Interviewer: What is the target?

Designer: It is a bacterial PhoU domain-containing protein, or possibly one domain of it.

Interviewer: I have the target sequence as: MFNKFKELFGSENLLDNAFETALTMLEYDLKMYAASKTTLRDSDSYELPFDIKQLDRKVNKFEREVRRNVLTHLTIAGTQNLVPGLALVSIVIDVERIGDYTKNMAELASIHEKKLKGGMFEDDLCKIEDAIEQHFPLVIQVLKTQKKTDARKILKMEEEIAELSDKIVKGMITTKDTTLTRSDSVALAMYARYLKRINAHLTNIASSIVNPFPRIGFREKKKKK

The starting design, a 63-residue minibinder, is: GLSPEEKRAKLHRLQELANRKPDLRMRLTKLQTAGDPADADEIAETKRQIAEVKAEFRAVRDQ

Folding the sequences together gives this model.
Amino acid sequence: MFNKFKELFGSENLLDNAFETALTMLEYDLKMYAASKTTLRDSDSYELPFDIKQLDRKVNKFEREVRRNVLTHLTIAGTQNLVPGLALVSIVIDVERIGDYTKNMAELASIHEKKLKGGMFEDDLCKIEDAIEQHFPLVIQVLKTQKKTDARKILKMEEEIAELSDKIVKGMITTKDTTLTRSDSVALAMYARYLKRINAHLTNIASSIVNPFPRIGFREKKKKK
Amino acid sequence: GLSPEEKRAKLHRLQELANRKPDLRMRLTKLQTAGDPADADEIAETKRQIAEVKAEFRAVRDQ
């Protein structure tokens, strides 16, 4: 009776629900990213195929739901699955931050209505965009598979992507491209910064697979033995 | 140049194409991380579909 009662009301369903919710939030982030990037980079007009405020509210609601489900699971199950539960709470913070940066991209597009070009940094900008386009689905898949080797592919690129973003921002501040207007330069610097932050948060999520909980967001320590 | 209405129609088409790419990349990533040699034809087909969407996106954008 008692064992069956725990199974019927089992805390594993709460943790599984929280995990699936986090994946759903990431899928929303990916859709918001793709649409915001398209209207910013590839169009002289602003439009999104969805209500971004409504999606943001859904992502925020999902974050609270994940926290509640993990808390309830730990209350019922004690320390069972404590580390995965805490990792999920950490992950949804990063997922919510990614959503915020995609909204920032959309806001930037609504203000800078012409296509945002990278000028002399176009190739560097495309490298960052290509990396994020690959990292988004890989992070989602890595959360499902828990494969450390796939997570490491994301982690090893963080420094390069950060350096490319910083190069663009520095180039805009020091007026390296005289073909860009002041408005274009400011918008490009902001956009490069948003992309850096999105990739950093995707990297933090991937780090939860390879690192013990206290080191999520840090470089993986090399094994000593 | 394009009229405001034509710009909006162009953006609608670009958004439709951009919305398809995430789903295709998700499928490709799932197949590649699984590493099953039996999936080789599906991987190739998914890559072809991604390339097709990208090519159409560029064609619409450059109108």
């Amino acid at each position: 009776m008692f064992n069956k009662f725990k199974e019927l009301f089992g805390s594993e369903n709460l943790l599984d629900n929280a995990f699936e919710t986090a994946l759903t939030m990431l899928e929303y982030d990916l859709k918001m990213y793709a649409a915001s990037k398209t209207t910013l980079r590839d169009s002289d007009s602003y439009e999104l195929p969805f209500d971004i405020k409504q999606l943001d509210r859904k992502v925020n609601k999902f974050e609270r739901e994940v926290r509640r489900n993990v808390l309830t699971h730990l209350t019922i199950a004690g320390t069972q699955n404590l580390v995965p539960g805490l990792a999920l709470v950490s992950i949804v913070i990063d997922v919510e931050r990614i959503g915020d940066y995609t909204k920032n991209m959309a806001e930037l597009a609504s203000i800078h209505e012409k296509k945002l070009k990278g000028g002399m940094f176009e190739d560097d900008l495309c490298k960052i965009e290509d990396a994020i386009e690959q990292h988004f689905p890989l992070v989602i898949q890595v959360l499902k598979t828990q494969k450390k080797t796939d997570a490491r592919k994301i982690l090893k690129m963080e420094e390069e992507i950060a350096e490319l973003s910083d190069k663009i921002v520095k180039g805009m501040i020091t007026t390296k491209d005289t073909t860009l207007t002041r408005s274009d330069s400011v918008a490009l610097a902001m956009y490069a910064r948003y992309l850096k932050r999105i990739n950093a948060h995707l990297t933090n999520i991937a780090s939860s697979i390879v690192n013990p909980f206290p080191r999520i967001g840090f470089r993986e320590k090399k094994k000593k033995k | 140049g394009l009229s405001p209405e034509e710009k909006r129609a162009k953006l609608h088409r670009l958004q439709e194409l951009a919305n398809r790419k995430p789903d295709l990349r998700m499928r490709l990533t799932k197949l590649q991380t699984a590493g099953d040699p039996a999936d080789a034809d599906e991987i190739a087909e998914t890559k072809r579909q991604i390339a097709e969407v990208k090519a159409e996106f560029r064609a619409v954008r450059d109108q």

Where does it sit?

Designer: Mainly on two helical stretches of the target, E27 to T39 and E133 to Q141, and the loop from D42 to P49. The binder's first helix supplies most contacts, while F57 and R61 on its second helix meet target D42. All structures and outcomes here are computed rather than measured, so real binding may differ.

Interviewer: Each mutant is compared with the parent sequence, meaning the best design so far. What does K7Y do to the binder?

Designer: It is expected to hurt badly. Binder K7, early in the first helix, only grazes target S45. With tyrosine there, the complex cannot be placed reliably. A rigid ring may be awkward beside the target's loop, but such a faint original contact doesn't explain the size of the effect.

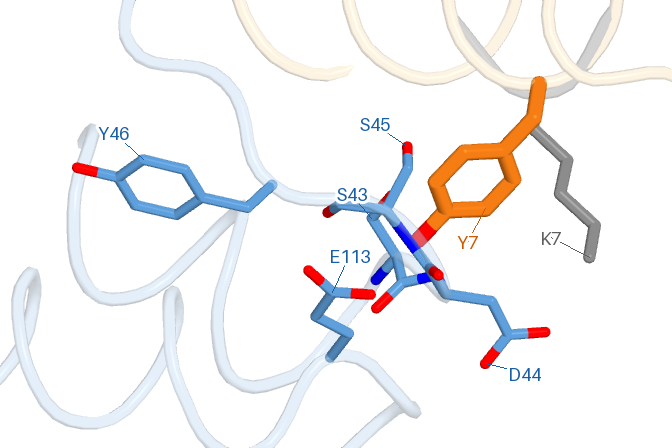
K7Y laid onto the parent's pose near target S43, D44, S45, Y46 and E113, with the old side chain gray, the new one orange and target residues blue. The close-ups each come from a single predicted structure, whose polar contacts are dashed; the text counts only contacts that most of the models share.

Interviewer: What about A18G?

Designer: The calculation is indifferent to it. Binder A18 rests against target T38, whereas glycine loses that contact and just brushes target A34. The alanine's methyl group seems to contribute little. A18 stays.

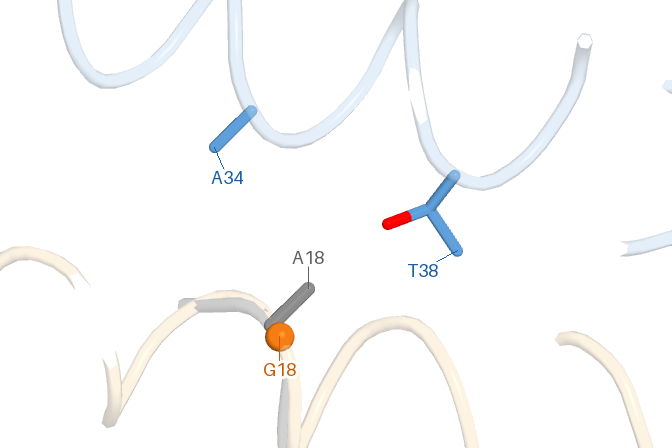
A18G with target A34 and T38.

Interviewer: And T29V?

Designer: No real change is expected. Binder T29 lies against target P137, L138 and Q141, and so does valine, while binder T33 gains a hydrogen bond to Q141. Valine has threonine's branched shape without its hydroxyl, which suggests the hydroxyl is dispensable. The parent keeps threonine.

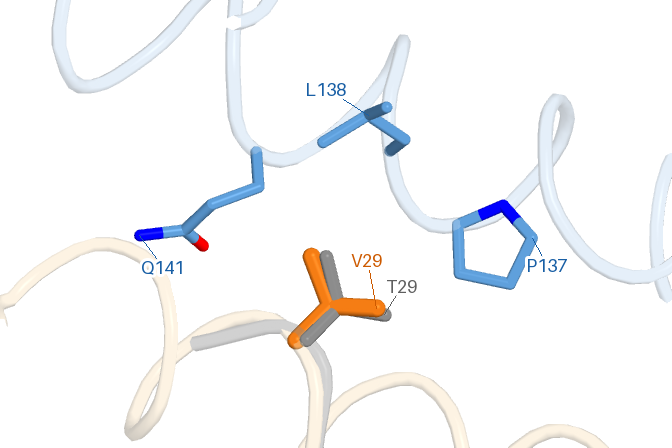
T29V with target P137, L138 and Q141.

Interviewer: How does K30L fare?

Designer: The calculation strongly disfavors it. Binder K30 leans on target Q141, and the leucine mutant has no dependable predicted placement, so there are no new contacts to compare. Lysine's flexibility or charged tip may suit this polar neighbor better than a branched hydrocarbon, though that is a guess.

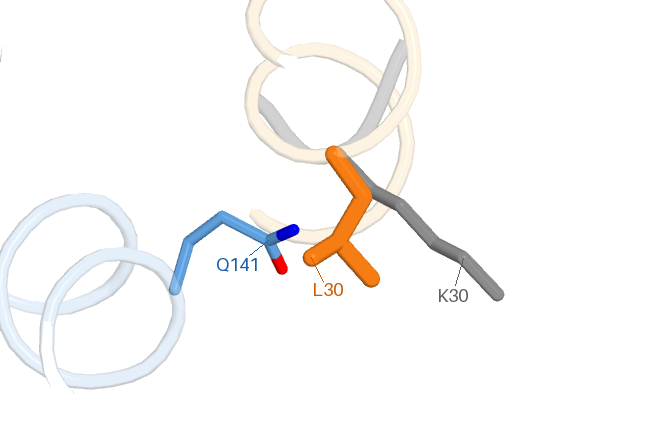
K30L laid onto the parent's pose beside target Q141.

Interviewer: What happens with Q15Y?

Designer: That is expected to hurt. Binder Q15 hydrogen-bonds to the backbone of target A35 and E47 while nestling against A35, T38 and P49. Tyrosine keeps the E47 bond and reaches L48, but loses the A35 bond. Binder L11 also comes away from target T39, S43 and Y46. The ring probably disturbs the fit along the loop.

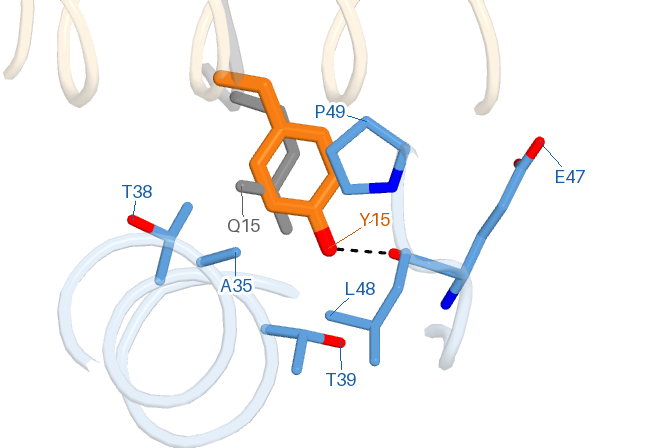
Q15Y with target A35, T38, T39, E47, L48 and P49.

Interviewer: Back at binder position 7, what about K7A?

Designer: It comes out neutral in the calculation. Alanine skims target S45 just as lysine does, so neither lysine's length nor its charge appears necessary.

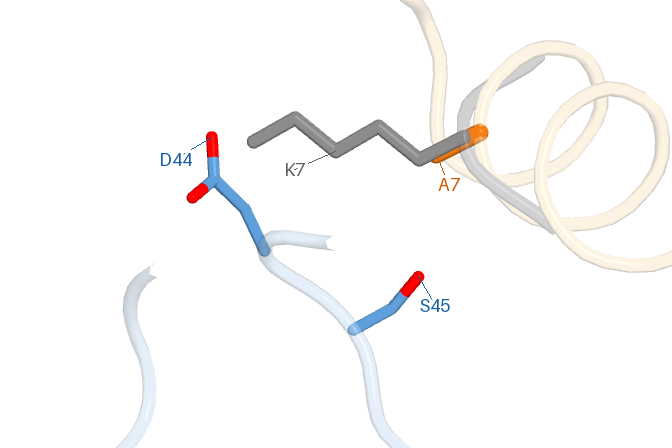
K7A with target D44 and S45.

Interviewer: And K7R?

Designer: It is expected neither to help nor to hurt. Arginine has the same marginal contact with target S45. Since it is also large, size alone can't account for the tyrosine result; stiffness or shape might. The parent is still the starting design.

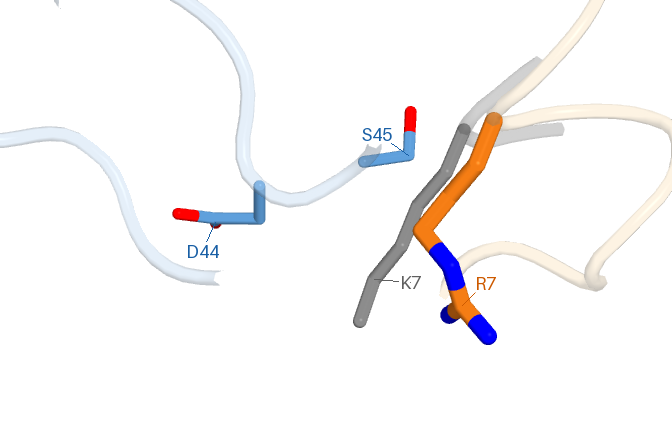
K7R with target D44 and S45.

Interviewer: What does N19Q do?

Designer: The calculation favors it. Binder N19 hydrogen-bonds to target K31. Glutamine, one methylene longer, bonds to the backbone of K31 and also settles against K31 and P49. Binder L11 picks up a contact with target S45 too. The extra reach plausibly lets the side chain fit more snugly while still making a polar contact. N19Q joins the parent sequence.

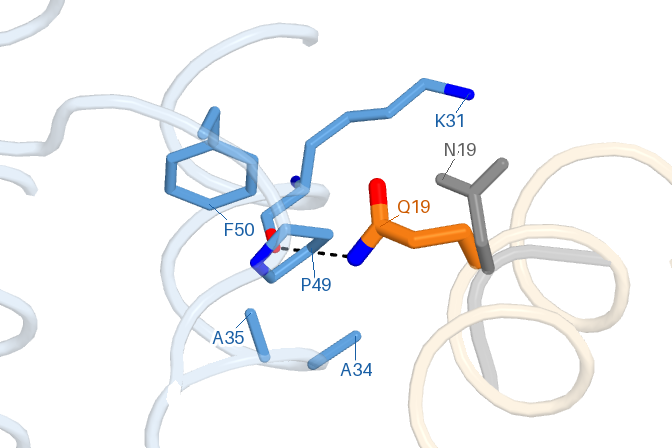
N19Q with target K31, A34, A35, P49 and F50.

Interviewer: On that parent, how does Q15L do?

Designer: It is disfavored by the calculation. Leucine lies against target A35, T38, L48 and P49, but cannot make glutamine's hydrogen bonds to the A35 and E47 backbone. Binder Q19 also loses touch with target P49. Both tyrosine and leucine give up the A35 bond, so I infer that this spot needs an amide bridging the target's helix and loop more than it needs hydrophobic surface.

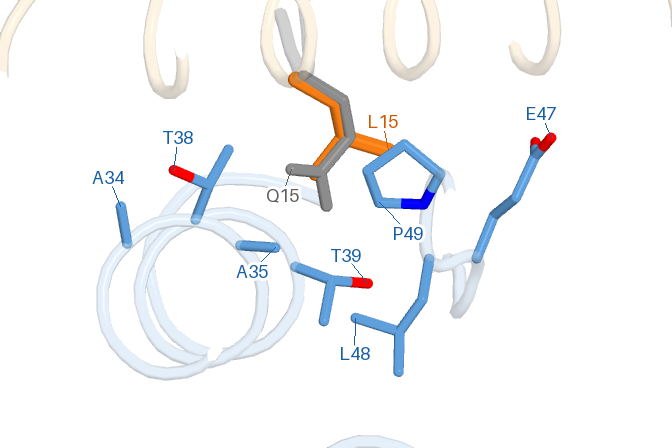
Q15L with target A34, A35, T38, T39, E47, L48 and P49.

Interviewer: What about P22V?

Designer: This substitution is expected to help. Binder P22 sits against target L30, and valine keeps that hydrophobic pairing. Binder A18 loses its contact with target T38, and binder Q19 its contact with target P49, so the contacts don't explain the gain. Proline lacks a backbone NH and tends to kink a helix, so replacing it may relax the binder's first helix. The parent now carries N19Q+P22V.

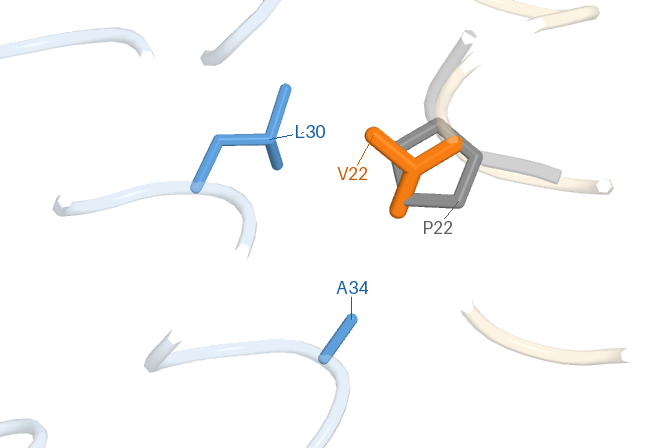
P22V with target L30 and A34.

Interviewer: How does T33Y turn out?

Designer: The calculation disfavors it. Binder T33 touches target Q141 and hydrogen-bonds through its backbone to K147. Tyrosine spreads over target L138, Q141, V142, T145, K147 and D150 and bonds to D150, while binder M26 gains a contact with target E27. However, the K147 hydrogen bond goes, and binder T29 parts from target L138. The ring may shift this end of the helix, costing more than the added surface returns.

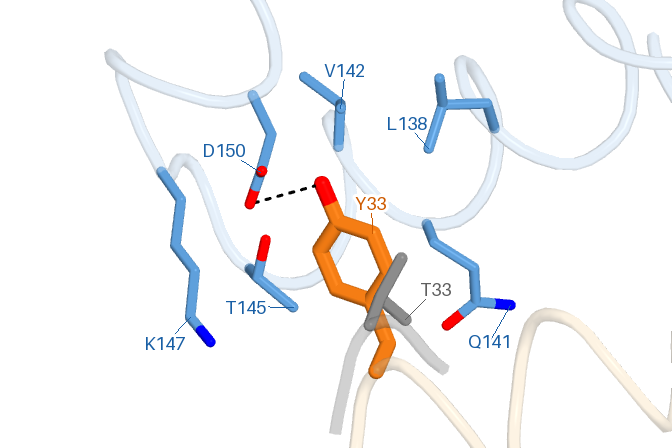
T33Y with target L138, Q141, V142, T145, K147 and D150.

Interviewer: And R25L?

Designer: Little difference is expected. Binder R25 lies along target E133 and forms a salt bridge with it. Leucine keeps the contact without the charge pairing, so that bridge seems optional, perhaps because binder K21 also pairs with E133. R25 remains.

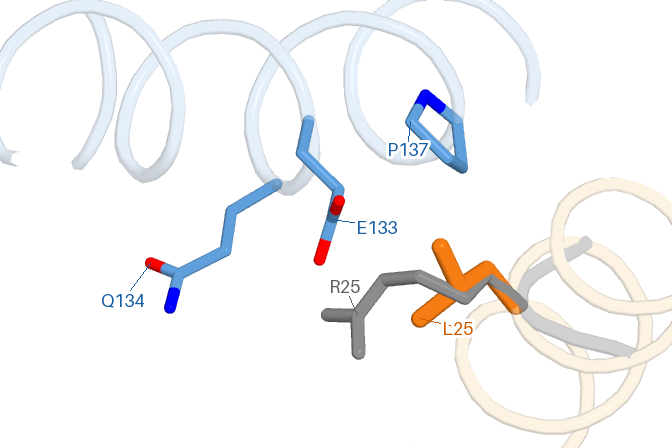
R25L with target E133, Q134 and P137.

Interviewer: What if Q19N restores the original residue?

Designer: The calculation has no clear preference. Asparagine still hydrogen-bonds to target K31 but no longer lies against it, and binder V22 now touches K31 instead. Valine may be compensating, which would make glutamine's earlier advantage dependent on its neighbors. The parent retains Q19.

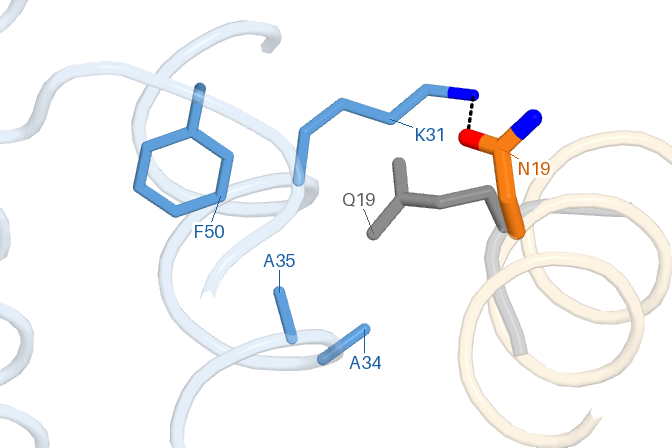
Q19N with target K31, A34, A35 and F50.

Interviewer: What does R8E do?

Designer: It is expected to leave things about level. Binder R8 is at the fringe of target E47. Glutamate puts a negative charge near that acidic residue, and binder R25 loses its close fit against target E133. Any repulsion seems mild, perhaps because water screens it at the edge of the interface.

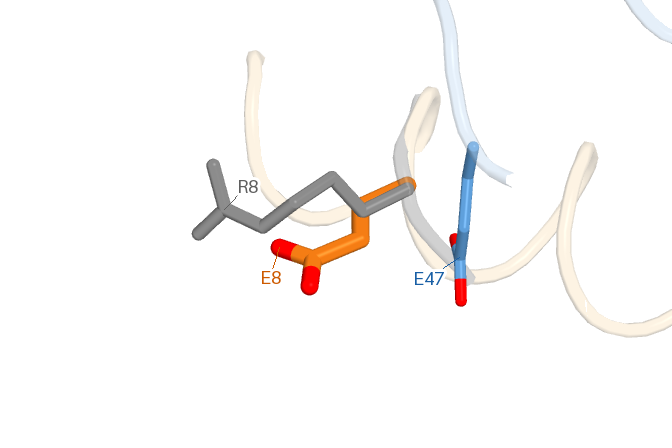
R8E with target E47.

Interviewer: And R8K?

Designer: It is neither favored nor disfavored by the calculation. Lysine, like arginine, makes only glancing contact with target E47. With either charge tolerated, the position appears to contribute little, and R8 stays.

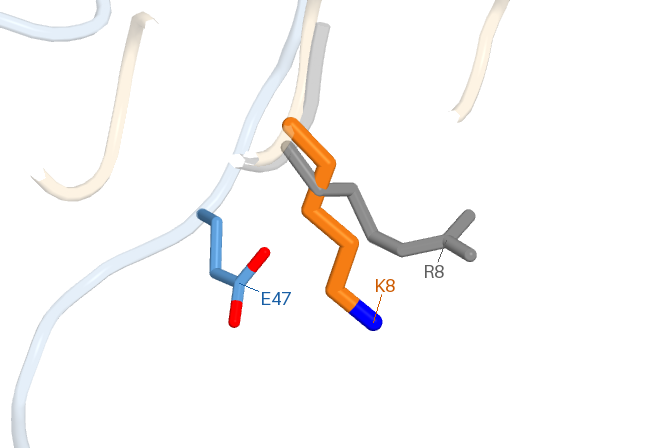
R8K with target E47.

Interviewer: Which design is best overall?

Designer: The one with N19Q+P22V, which the calculation strongly favors over the start and models with a confident interface.

Its sequence is: GLSPEEKRAKLHRLQELAQRKVDLRMRLTKLQTAGDPADADEIAETKRQIAEVKAEFRAVRDQ

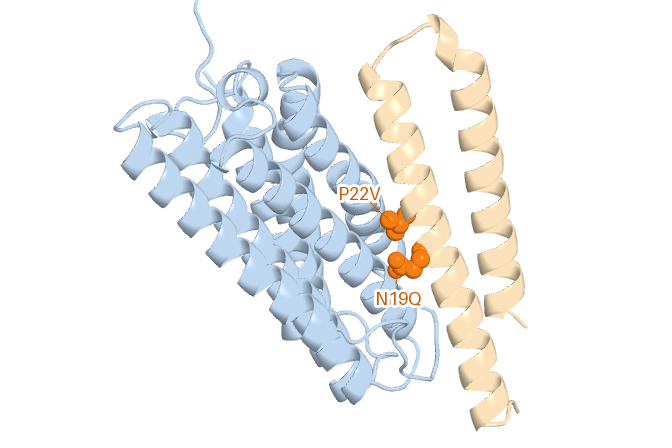
The whole final complex, with the target pale blue, the binder pale orange and the side chains that differ from the start as orange spheres.

Interviewer: So what does this target want from a binder?

Designer: The predictions favor a long helix with glutamine at binder position 15, bonding to the target backbone at A35 and E47. They prefer valine to proline at 22, against target L30, and accept either amide at 19, beside target K31, once that valine is present. Toward target Q141, they favor a compact branched residue at binder 29, lysine at 30 and threonine at 33.

Binder L11 on the target's loop, M26 against target L30, P137 and I140, and F57 and R61 at target D42 also carry the modelled interface, though no mutant tests them. Binder positions 8, 18 and 25 tolerate the substitutions tried, and 7 accepts alanine or arginine. The predictions argue against tyrosine at 7, 15 or 33 and leucine at 15 or 30. At 15 and 33, they favor keeping the backbone hydrogen bonds over covering more of the target.